The target was the bacterial thiosulfate sulfurtransferase GlpE.

Target sequence: MSTFKHLSVDQAQQLLQDDNCQIVDIRDQQSYSLNHIEGATHLHNENVAGFVDAADKNAPLIVYCYHGNSSQGAAQYFANQGFAEVYSMDGGFEQWRQLYPSVSDN

Starting antibody Fv, numbered sequentially along each chain: VH: QVQLVESGGGVVQPGRSLRLSCASSGFTYNDVPMHWVRQPPGKGLEWVAFIRSDGSKKYYSDSVKGRFTISRDNSKNTVYLQMNSLRAEDTALYYCARPEEDDLESTLMIYWGQGTLVTVSS VL: EIVLTQSPSSLSASVQDRVTITCRASQVIDIFLAWFQQKPGKAPKLLIYAGIILQSGVPSRFRGSGSGTDFTLTISSLQPEDFATYYCQQYNSFPLTFGGGTKVDIK

Predicted starting complex, target first:
């Protein structure tokens, strides 16, 4: 069974320089709208199946939440769905926003 | 220091009602999904009810559906369990529980209170 | 409703023994299984989620394995503080359900 890997915030920033890298935010809608990593797709119960169906499963996938804990469960789920290279970002968005820029939908 | 505190338990006769409360304090985020879980004395755990952070969805075990109602007041960081038509088999220690944050994995029961005892006997 | 069957219902073991507890689901639940530890008079404590992921602060002697319907909790070297009751719990679908529990006693 495939498993996910851990990724630091600094490693995530470097990996995102690859245009092929996918990134998903699993936080609630209000938190995503307020501030999120540029290029991140917001995932929730209603669109996660569609994301899995449409995604390039050979491209790297970064999963993040608030602090890097719950994103591990989501990352393992994607690994079981056939994603070849899945990461959970340690420290989550709360650590990212201390070090790197972010964007708002508002 | 994070804390969940259940209250409102007591001794009641069958057919009566009780309202349990679960108050949250010390958490960075209080608007998260919440669970009620019960444990009859000397027995195993039984999940009872769930409410989403905004109250938009509620789920119940079959044993309480139609008799119990979960609700929340986010301005008070409090979740409630209204228990109507109580039966002897509802006798249990009632816990509330919550995840770390509100996200895709928000059904995990990470933080628990100490529980409040409900005894239903004639 | 998804029924979780734990076995054994109880066991006796010595400090440093390897302990194995199983949980079988009545239908496929993918990876969505959690393990809890409960000591007398205390609330349950989450040990493992997604079948295999160790919750923060949980000692590495605890290991989860399995997916689908058959799951295992292993304690590689039992310590005095591990004498407790262990529950599996599925969160694949509502209603959420717990296994019947496994009591681990000192021999």
């Amino acid at each position: 069974m495939s498993t996910f890997k851990h990724l630091s915030v600094d490693q995530a920033q470097q990996l995102l320089q690859d245009d092929n890298c996918q990134i998903v935010d699993i936080r609630d809608q209000q938190s995503y709208s307020l501030n999120h990593i540029e290029g991140a797709t917001h995932l929730h119960n209603e669109n996660v199946a569609g994301f899995v169906d449409a995604a390039d499963k050979n491209a790297p996938l970064i999963v993040y939440c608030y602090h890097g804990n719950s994103s591990q469960g989501a990352a393992q789920y994607f690994a079981n769905q056939g994603f070849a290279e899945v990461y959970s970002m340690d420290g989550g968005f709360e650590q990212w926003r201390q070090l790197y820029p972010s964007v708002s939908d508002n | 220091q994070v804390q969940l505190v259940e209250s409102g338990g007591g001794v009641v006769q069958p057919g009566r009602s009780l309202r349990l409360s679960c108050a949250s304090s010390g958490f960075t985020y209080n608007d998260v999904p919440m669970h009620w879980v019960r444990q009859p004395p000397g027995k195993g755990l039984e999940w009872v009810a769930f409410i989403r952070s905004d109250g938009s969805k509620k789920y119940y075990s079959d044993s309480v559906k139609g008799r119990f109602t979960i609700s929340r007041d986010n301005s008070k960081n409090t979740v409630y369990l209204q228990m109507n038509s109580l039966r002897a088999e509802d006798t249990a220690l009632y816990y509330c529980a919550r995840p770390e944050e509100d996200d895709l994995e928000s059904t995990l029961m990470i933080y628990w209170g100490q529980g409040t005892l409900v005894t239903v006997s004639s | 409703e998804i029924v979780l069957t734990q076995s054994p219902s109880s066991l006796s073991a010595s400090v440093q023994d390897r302990v194995t507890i199983t949980c079988r689901a009545s239908q496929v639940i993918d990876i969505f299984l959690a393990w809890f530890q409960q000591k007398p008079g205390k609330a349950p404590k989450l040990l493992i989620y997604a079948g295999i992921i160790l919750q923060s602060g949980v000692p590495s002697r605890f290991r989860g394995s399995g997916s689908g319907t058959d799951f295992t909790l292993t304690i590689s070297s039992l310590q005095p503080e591990d004498f407790a009751t262990y529950y599996c719990q599925q969160y694949n679908s509502f209603p959420l359900t717990f296994g019947g529990g496994t009591k681990v006693d000192i021999k």

All structures and binding effects described here were predicted by computation, not measured in a laboratory.

## Design 1: heavy 52 and 104

With histidine in place of heavy Arg52 and tyrosine in place of heavy Leu104, the design ranked far lower than the start. Arg52 had only grazed target Glu46, whereas Leu104 had formed a backbone-to-backbone hydrogen bond with target Ile26 and nestled against Ile26, His44 and Asn45. The variant could not be placed reliably, and neither edit could be blamed alone.

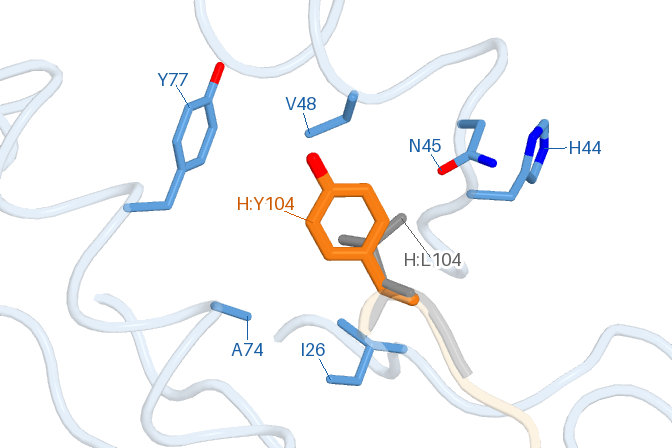
Tyrosine (orange) in place of heavy Leu104 (gray), with target residues (blue) including Ile26, His44 and Asn45. Throughout, dashed lines are the polar contacts of just the one model drawn; the text counts only contacts that most of the models share.

## Design 2: light 50

Leucine in place of light Ala50 ranked far worse than the current lead, still the starting design. Alanine had just brushed target Gly73, and the variant had no dependable pose. There was probably too little room beside that helix for a larger side chain.

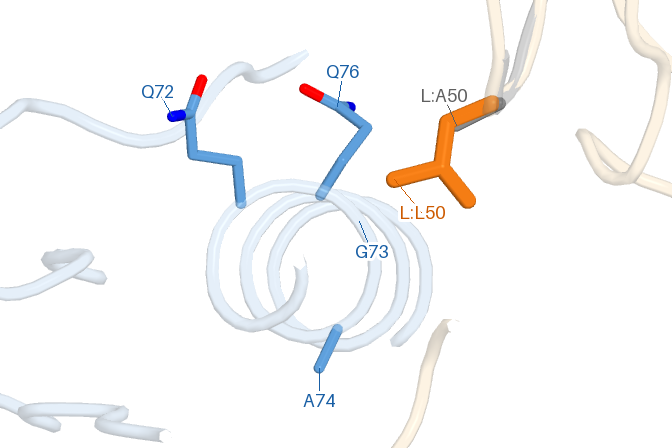
Leucine in place of light Ala50, overlaid on the earlier pose, with target Gln72, Gly73, Ala74 and Gln76.

## Design 3: heavy 104 and 105

Isoleucine in place of heavy Leu104, together with phenylalanine in place of heavy Glu105, greatly underperformed the current lead in silico. Glu105 had rested against target Ser70 and Gly73, so neighboring contact residues in CDR-H3 changed at once. With no trustworthy complex, the cause remained unresolved.

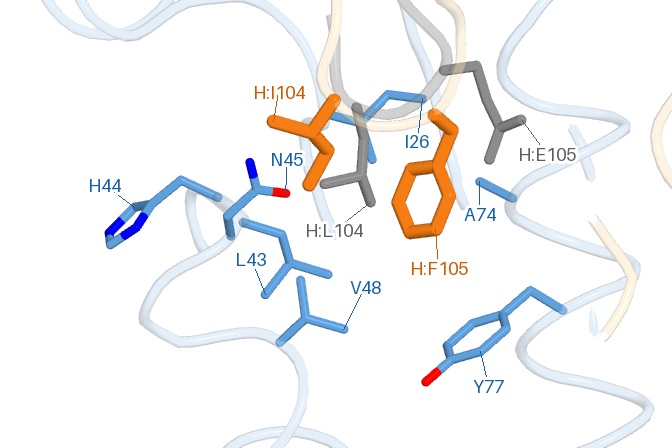
Isoleucine and phenylalanine in place of heavy Leu104 and Glu105, with target residues including Ile26, Asn45 and Tyr77.

## Design 4: light 53

Glycine in place of light Ile53 ranked far lower than the current lead. Isoleucine had lain against target Phe4 and Gln72, and the variant's placement was uncertain. Glycine presumably gave up that packing and may also have loosened CDR-L2.

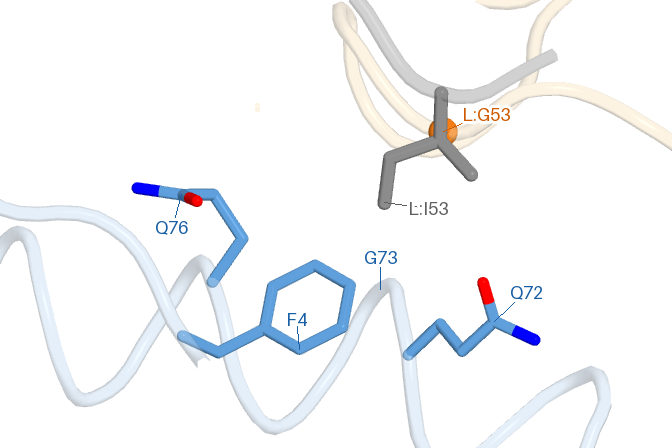
Glycine in place of light Ile53, with target Phe4, Gln72, Gly73 and Gln76.

## Design 5: heavy 104

A single edit, arginine in place of heavy Leu104, ranked far worse than the current lead. No reliable pose emerged. The site by target Ile26 likely suited a nonpolar side chain better than a charged one, which is costly to withdraw from water.

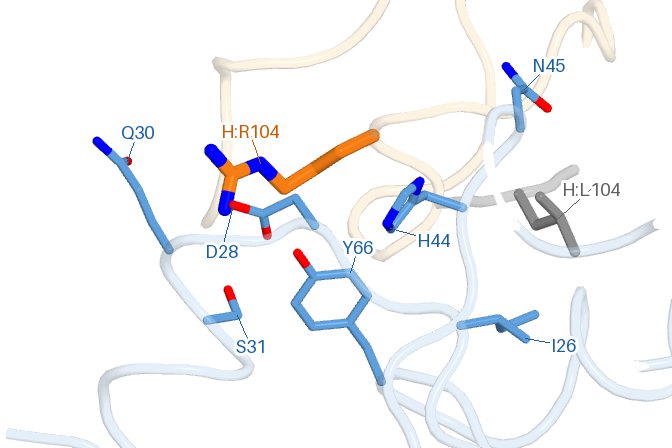
Arginine in place of heavy Leu104, overlaid on the earlier pose, with target residues including Ile26, His44 and Asn45.

## Design 6: light 32

Leucine in place of light Phe32 underperformed the current lead in silico by a wide margin. The phenyl ring had leaned on target Tyr77, while leucine's contacts could not be established. A flat aromatic surface may have matched that tyrosine better than a branched aliphatic one.

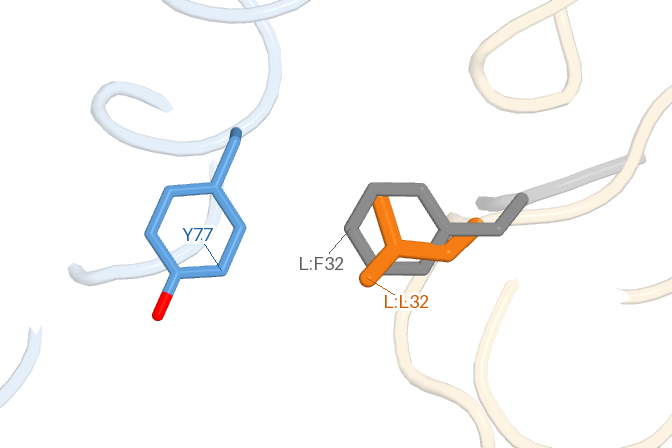
Leucine in place of light Phe32, with target Tyr77.

## Design 7: heavy 104 and light 49

This design put tryptophan in place of heavy Leu104 and arginine in place of light Tyr49, and it ranked lower than the current lead. Tryptophan kept the backbone bond and packing with target Ile26 but traded His44 and Asn45 for Val48, Ala74 and Tyr77. Arginine preserved tyrosine's hydrogen bond to the target Asn69 backbone and added packing there, while heavy Glu105 lost its contact with target Gly73. The new contacts apparently did not repay the rearrangement, though each edit's share was unknown.

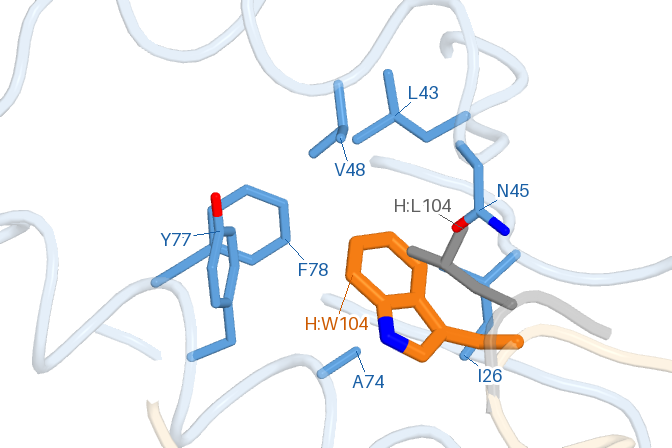
Tryptophan in place of heavy Leu104, with target residues including Ile26, Val48, Ala74 and Tyr77.

## Design 8: heavy 102 and light 31

Arginine in place of heavy Asp102, combined with methionine in place of light Ile31, ranked far lower than the current lead. Asp102 had made backbone hydrogen bonds with target Asp28 and Tyr66, and Ile31 had touched target Gln76 and Tyr77. The variant gave no credible pose, and either the charge reversal or the longer methionine could have been responsible.

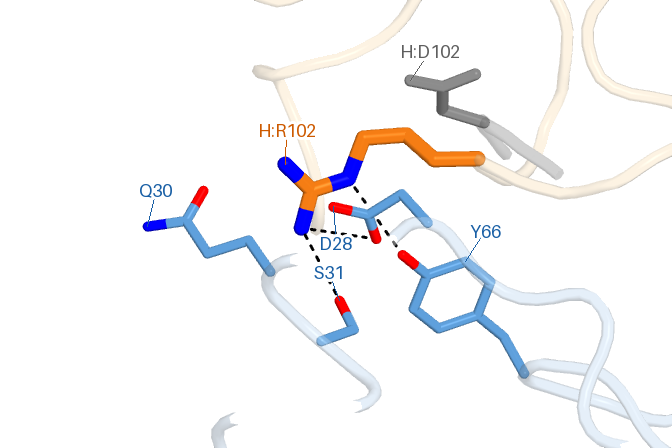
Arginine in place of heavy Asp102, with target Asp28, Gln30, Ser31 and Tyr66.

## Design 9: light 31

Leucine in place of light Ile31 ranked worse than the current lead. It retained the contacts with target Gln76 and Tyr77 and also reached Asn80, so the contacts did not explain the decline. Branching at the beta carbon, which leucine lacks, may have mattered.

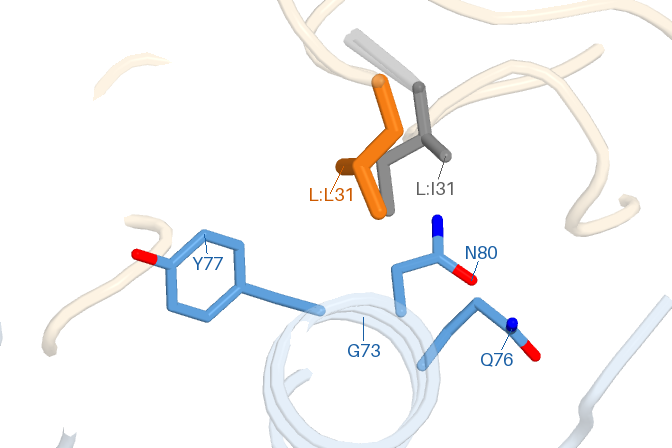
Leucine in place of light Ile31, with target Gly73, Gln76, Tyr77 and Asn80.

## Design 10: heavy 101

With isoleucine in place of heavy Glu101, the design ranked far lower than the current lead. Glutamate had sat against target Tyr66 and hydrogen-bonded to His67. The new pose was unreliable, but isoleucine's side chain cannot form such a bond, suggesting that this site favored a polar partner.

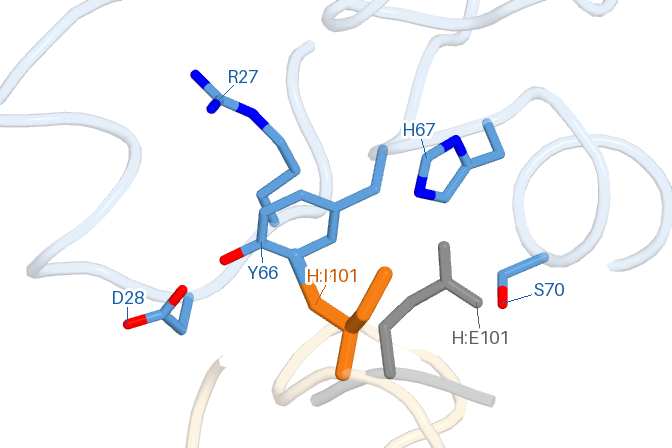
Isoleucine in place of heavy Glu101, with target residues including Tyr66 and His67.

## Design 11: light 49

Phenylalanine in place of light Tyr49 outperformed the current lead in silico. Without its hydroxyl, this framework residue lost the hydrogen bond to the target Asn69 backbone and settled against Gly73. Glycine leaves a helix surface exposed, which plausibly suited a nonpolar ring. The edit was carried forward.

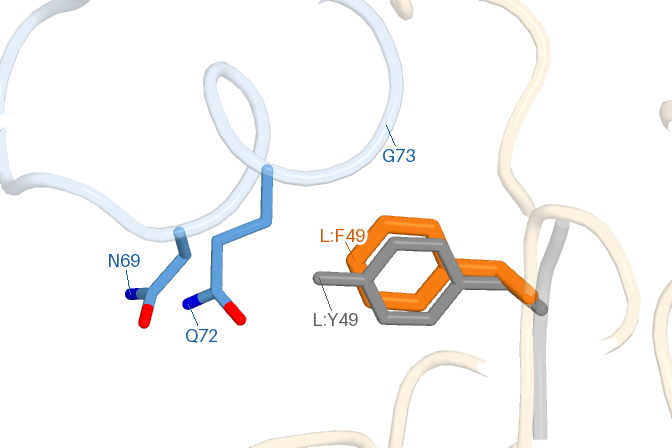
Phenylalanine in place of light Tyr49, with target Asn69, Gln72 and Gly73.

## Design 12: heavy 105 and light 31

Phenylalanine in place of heavy Glu105 and valine in place of light Ile31 together ranked higher than the current lead. Glu105 had contacted target Ser70 and Gly73 and, in that lead, hydrogen-bonded to the Ala74 backbone. Phenylalanine instead lay against Ala74 and Tyr77, a plausible home for an aromatic ring. Valine kept target Tyr77 and exchanged Gln76 for Asn80. Elsewhere, heavy Leu104 reached target Val48, and light Asp30 gained a hydrogen bond to target Gln81.

Both edits were kept, though neither could be credited alone. Phenylalanine's acceptance here suggested that isoleucine at heavy 104, or the pairing, had hurt Design 3.

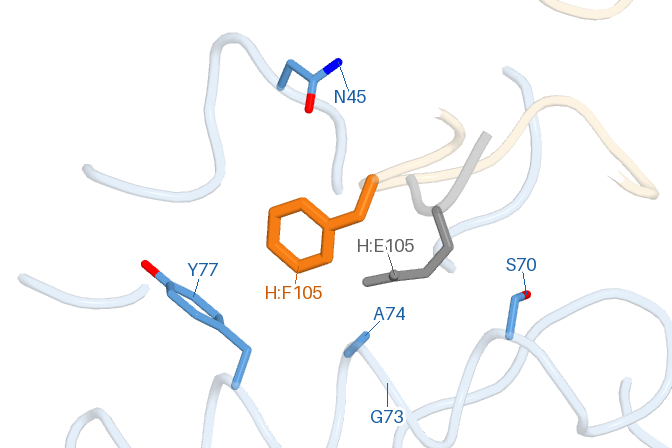
Phenylalanine in place of heavy Glu105, with target residues including Ser70, Gly73, Ala74 and Tyr77.

## Design 13: light 53

Valine in place of light Ile53 ranked better and joined the current lead. It maintained the packing against target Phe4 and Gln72, while light Ala50 now rested on target Gly73. Trimming the side chain may have let CDR-L2 sit closer while keeping the nonpolar surface that glycine lacked.

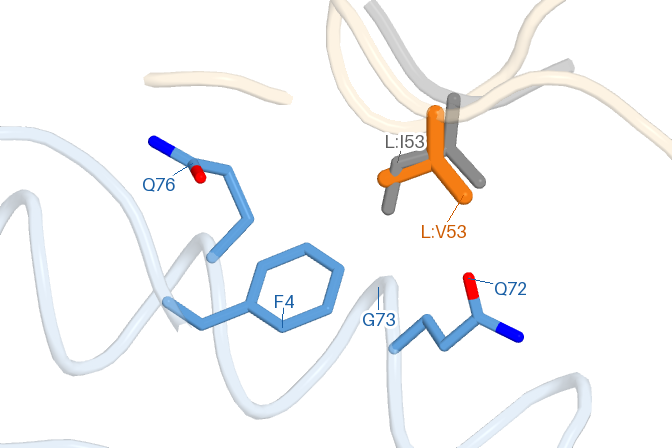
Valine in place of light Ile53, with target Phe4, Gln72, Gly73 and Gln76.

## Design 14: heavy 102

Glycine in place of heavy Asp102 underperformed the current lead in silico. By this stage, either residue only skimmed target Arg27, Asp28 and Tyr66. In the variant, however, heavy Asp31 came close to target Asp28. Repulsion between these acids, or a floppier loop, could have explained the drop.

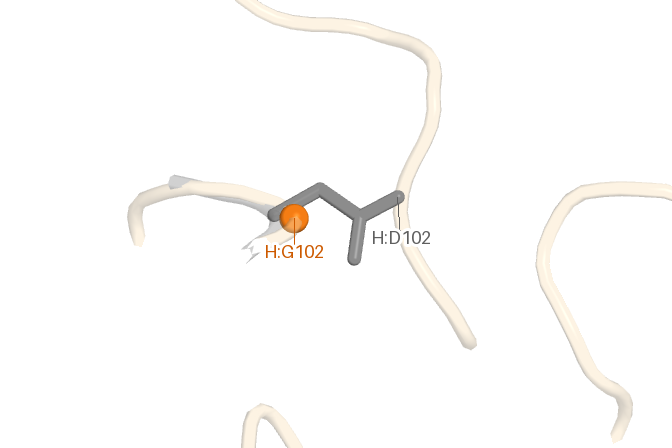
Glycine in place of heavy Asp102, with no target residue near enough to be drawn.

## Design 15: light 30

Arginine in place of light Asp30 ranked about level with the current lead and was not adopted. Aspartate had touched target Tyr77 and hydrogen-bonded to Asn80 and Gln81, whereas arginine made only glancing contact with Tyr77 and Gln81. Those bonds seemingly contributed little, perhaps because water could replace them.

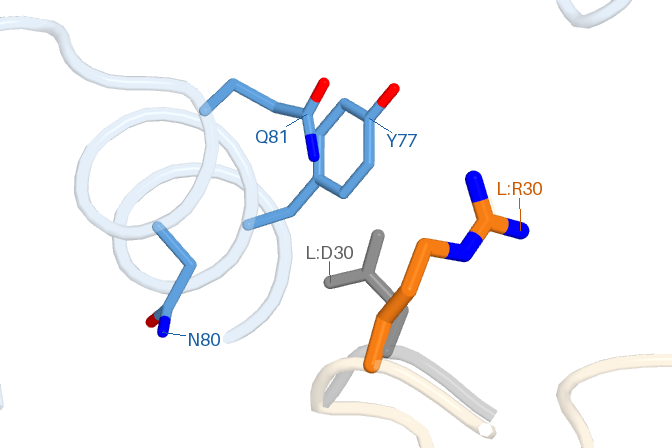
Arginine in place of light Asp30, with target Tyr77, Asn80 and Gln81.

## Design 16: light 49

Putting tyrosine back in place of light Phe49 ranked lower than the current lead, so phenylalanine stayed. Tyrosine regained the hydrogen bond to the target Asn69 backbone and kept the Gly73 contact, so contacts alone did not account for the result. Stripping water from the hydroxyl may have cost more than the bond returned.

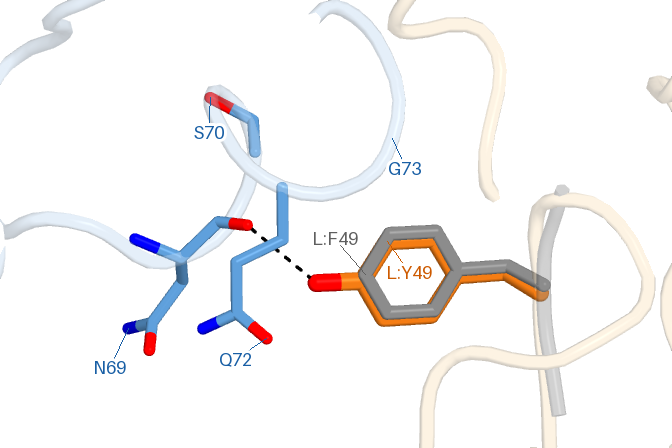
Tyrosine in place of light Phe49, with target Asn69, Ser70, Gln72 and Gly73.

## What GlpE wanted from a binder

Design 13 was the best overall and ranked far higher than the start, with a confidently predicted interface. It carried the edits to heavy Phe105 and light Val31, Phe49 and Val53.

Final sequence: VH: QVQLVESGGGVVQPGRSLRLSCASSGFTYNDVPMHWVRQPPGKGLEWVAFIRSDGSKKYYSDSVKGRFTISRDNSKNTVYLQMNSLRAEDTALYYCARPEEDDLFSTLMIYWGQGTLVTVSS VL: EIVLTQSPSSLSASVQDRVTITCRASQVIDVFLAWFQQKPGKAPKLLIFAGIVLQSGVPSRFRGSGSGTDFTLTISSLQPEDFATYYCQQYNSFPLTFGGGTKVDIK

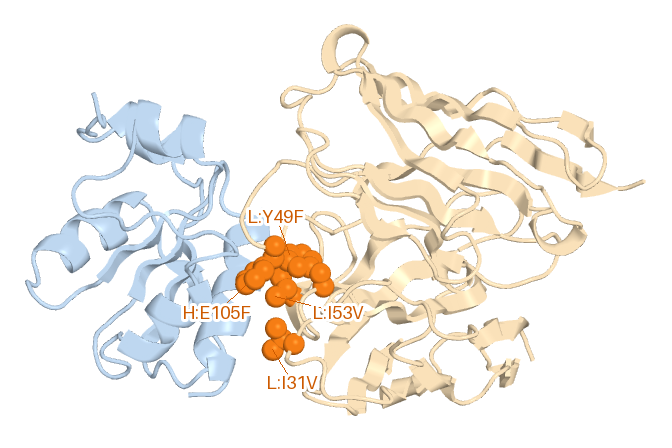
The final complex, with the target pale blue, the binder pale orange and side chains differing from the start as orange spheres.

On the heavy chain, the predictions favored leucine at 104, bonded through its backbone to target Ile26 and fitted against His44, Asn45 and Val48. They also favored polar glutamate at heavy 101, beside target Tyr66, and aspartate at heavy 102.

Along the target helix, they favored mostly nonpolar side chains. Target Tyr77 took an aromatic ring at light 32, along with the jointly introduced heavy Phe105 and light Val31. Target Gly73 suited phenylalanine at light 49 and a small residue at light 50, while target Phe4 and Gln72 suited compact valine at light 53. Light 30 tolerated either charge.

The predictions argued against arginine at heavy 104, isoleucine at heavy 101, glycine at heavy 102 or light 53, leucine at light 31, 32 or 50, and a ring hydroxyl at light 49, even though it formed a hydrogen bond.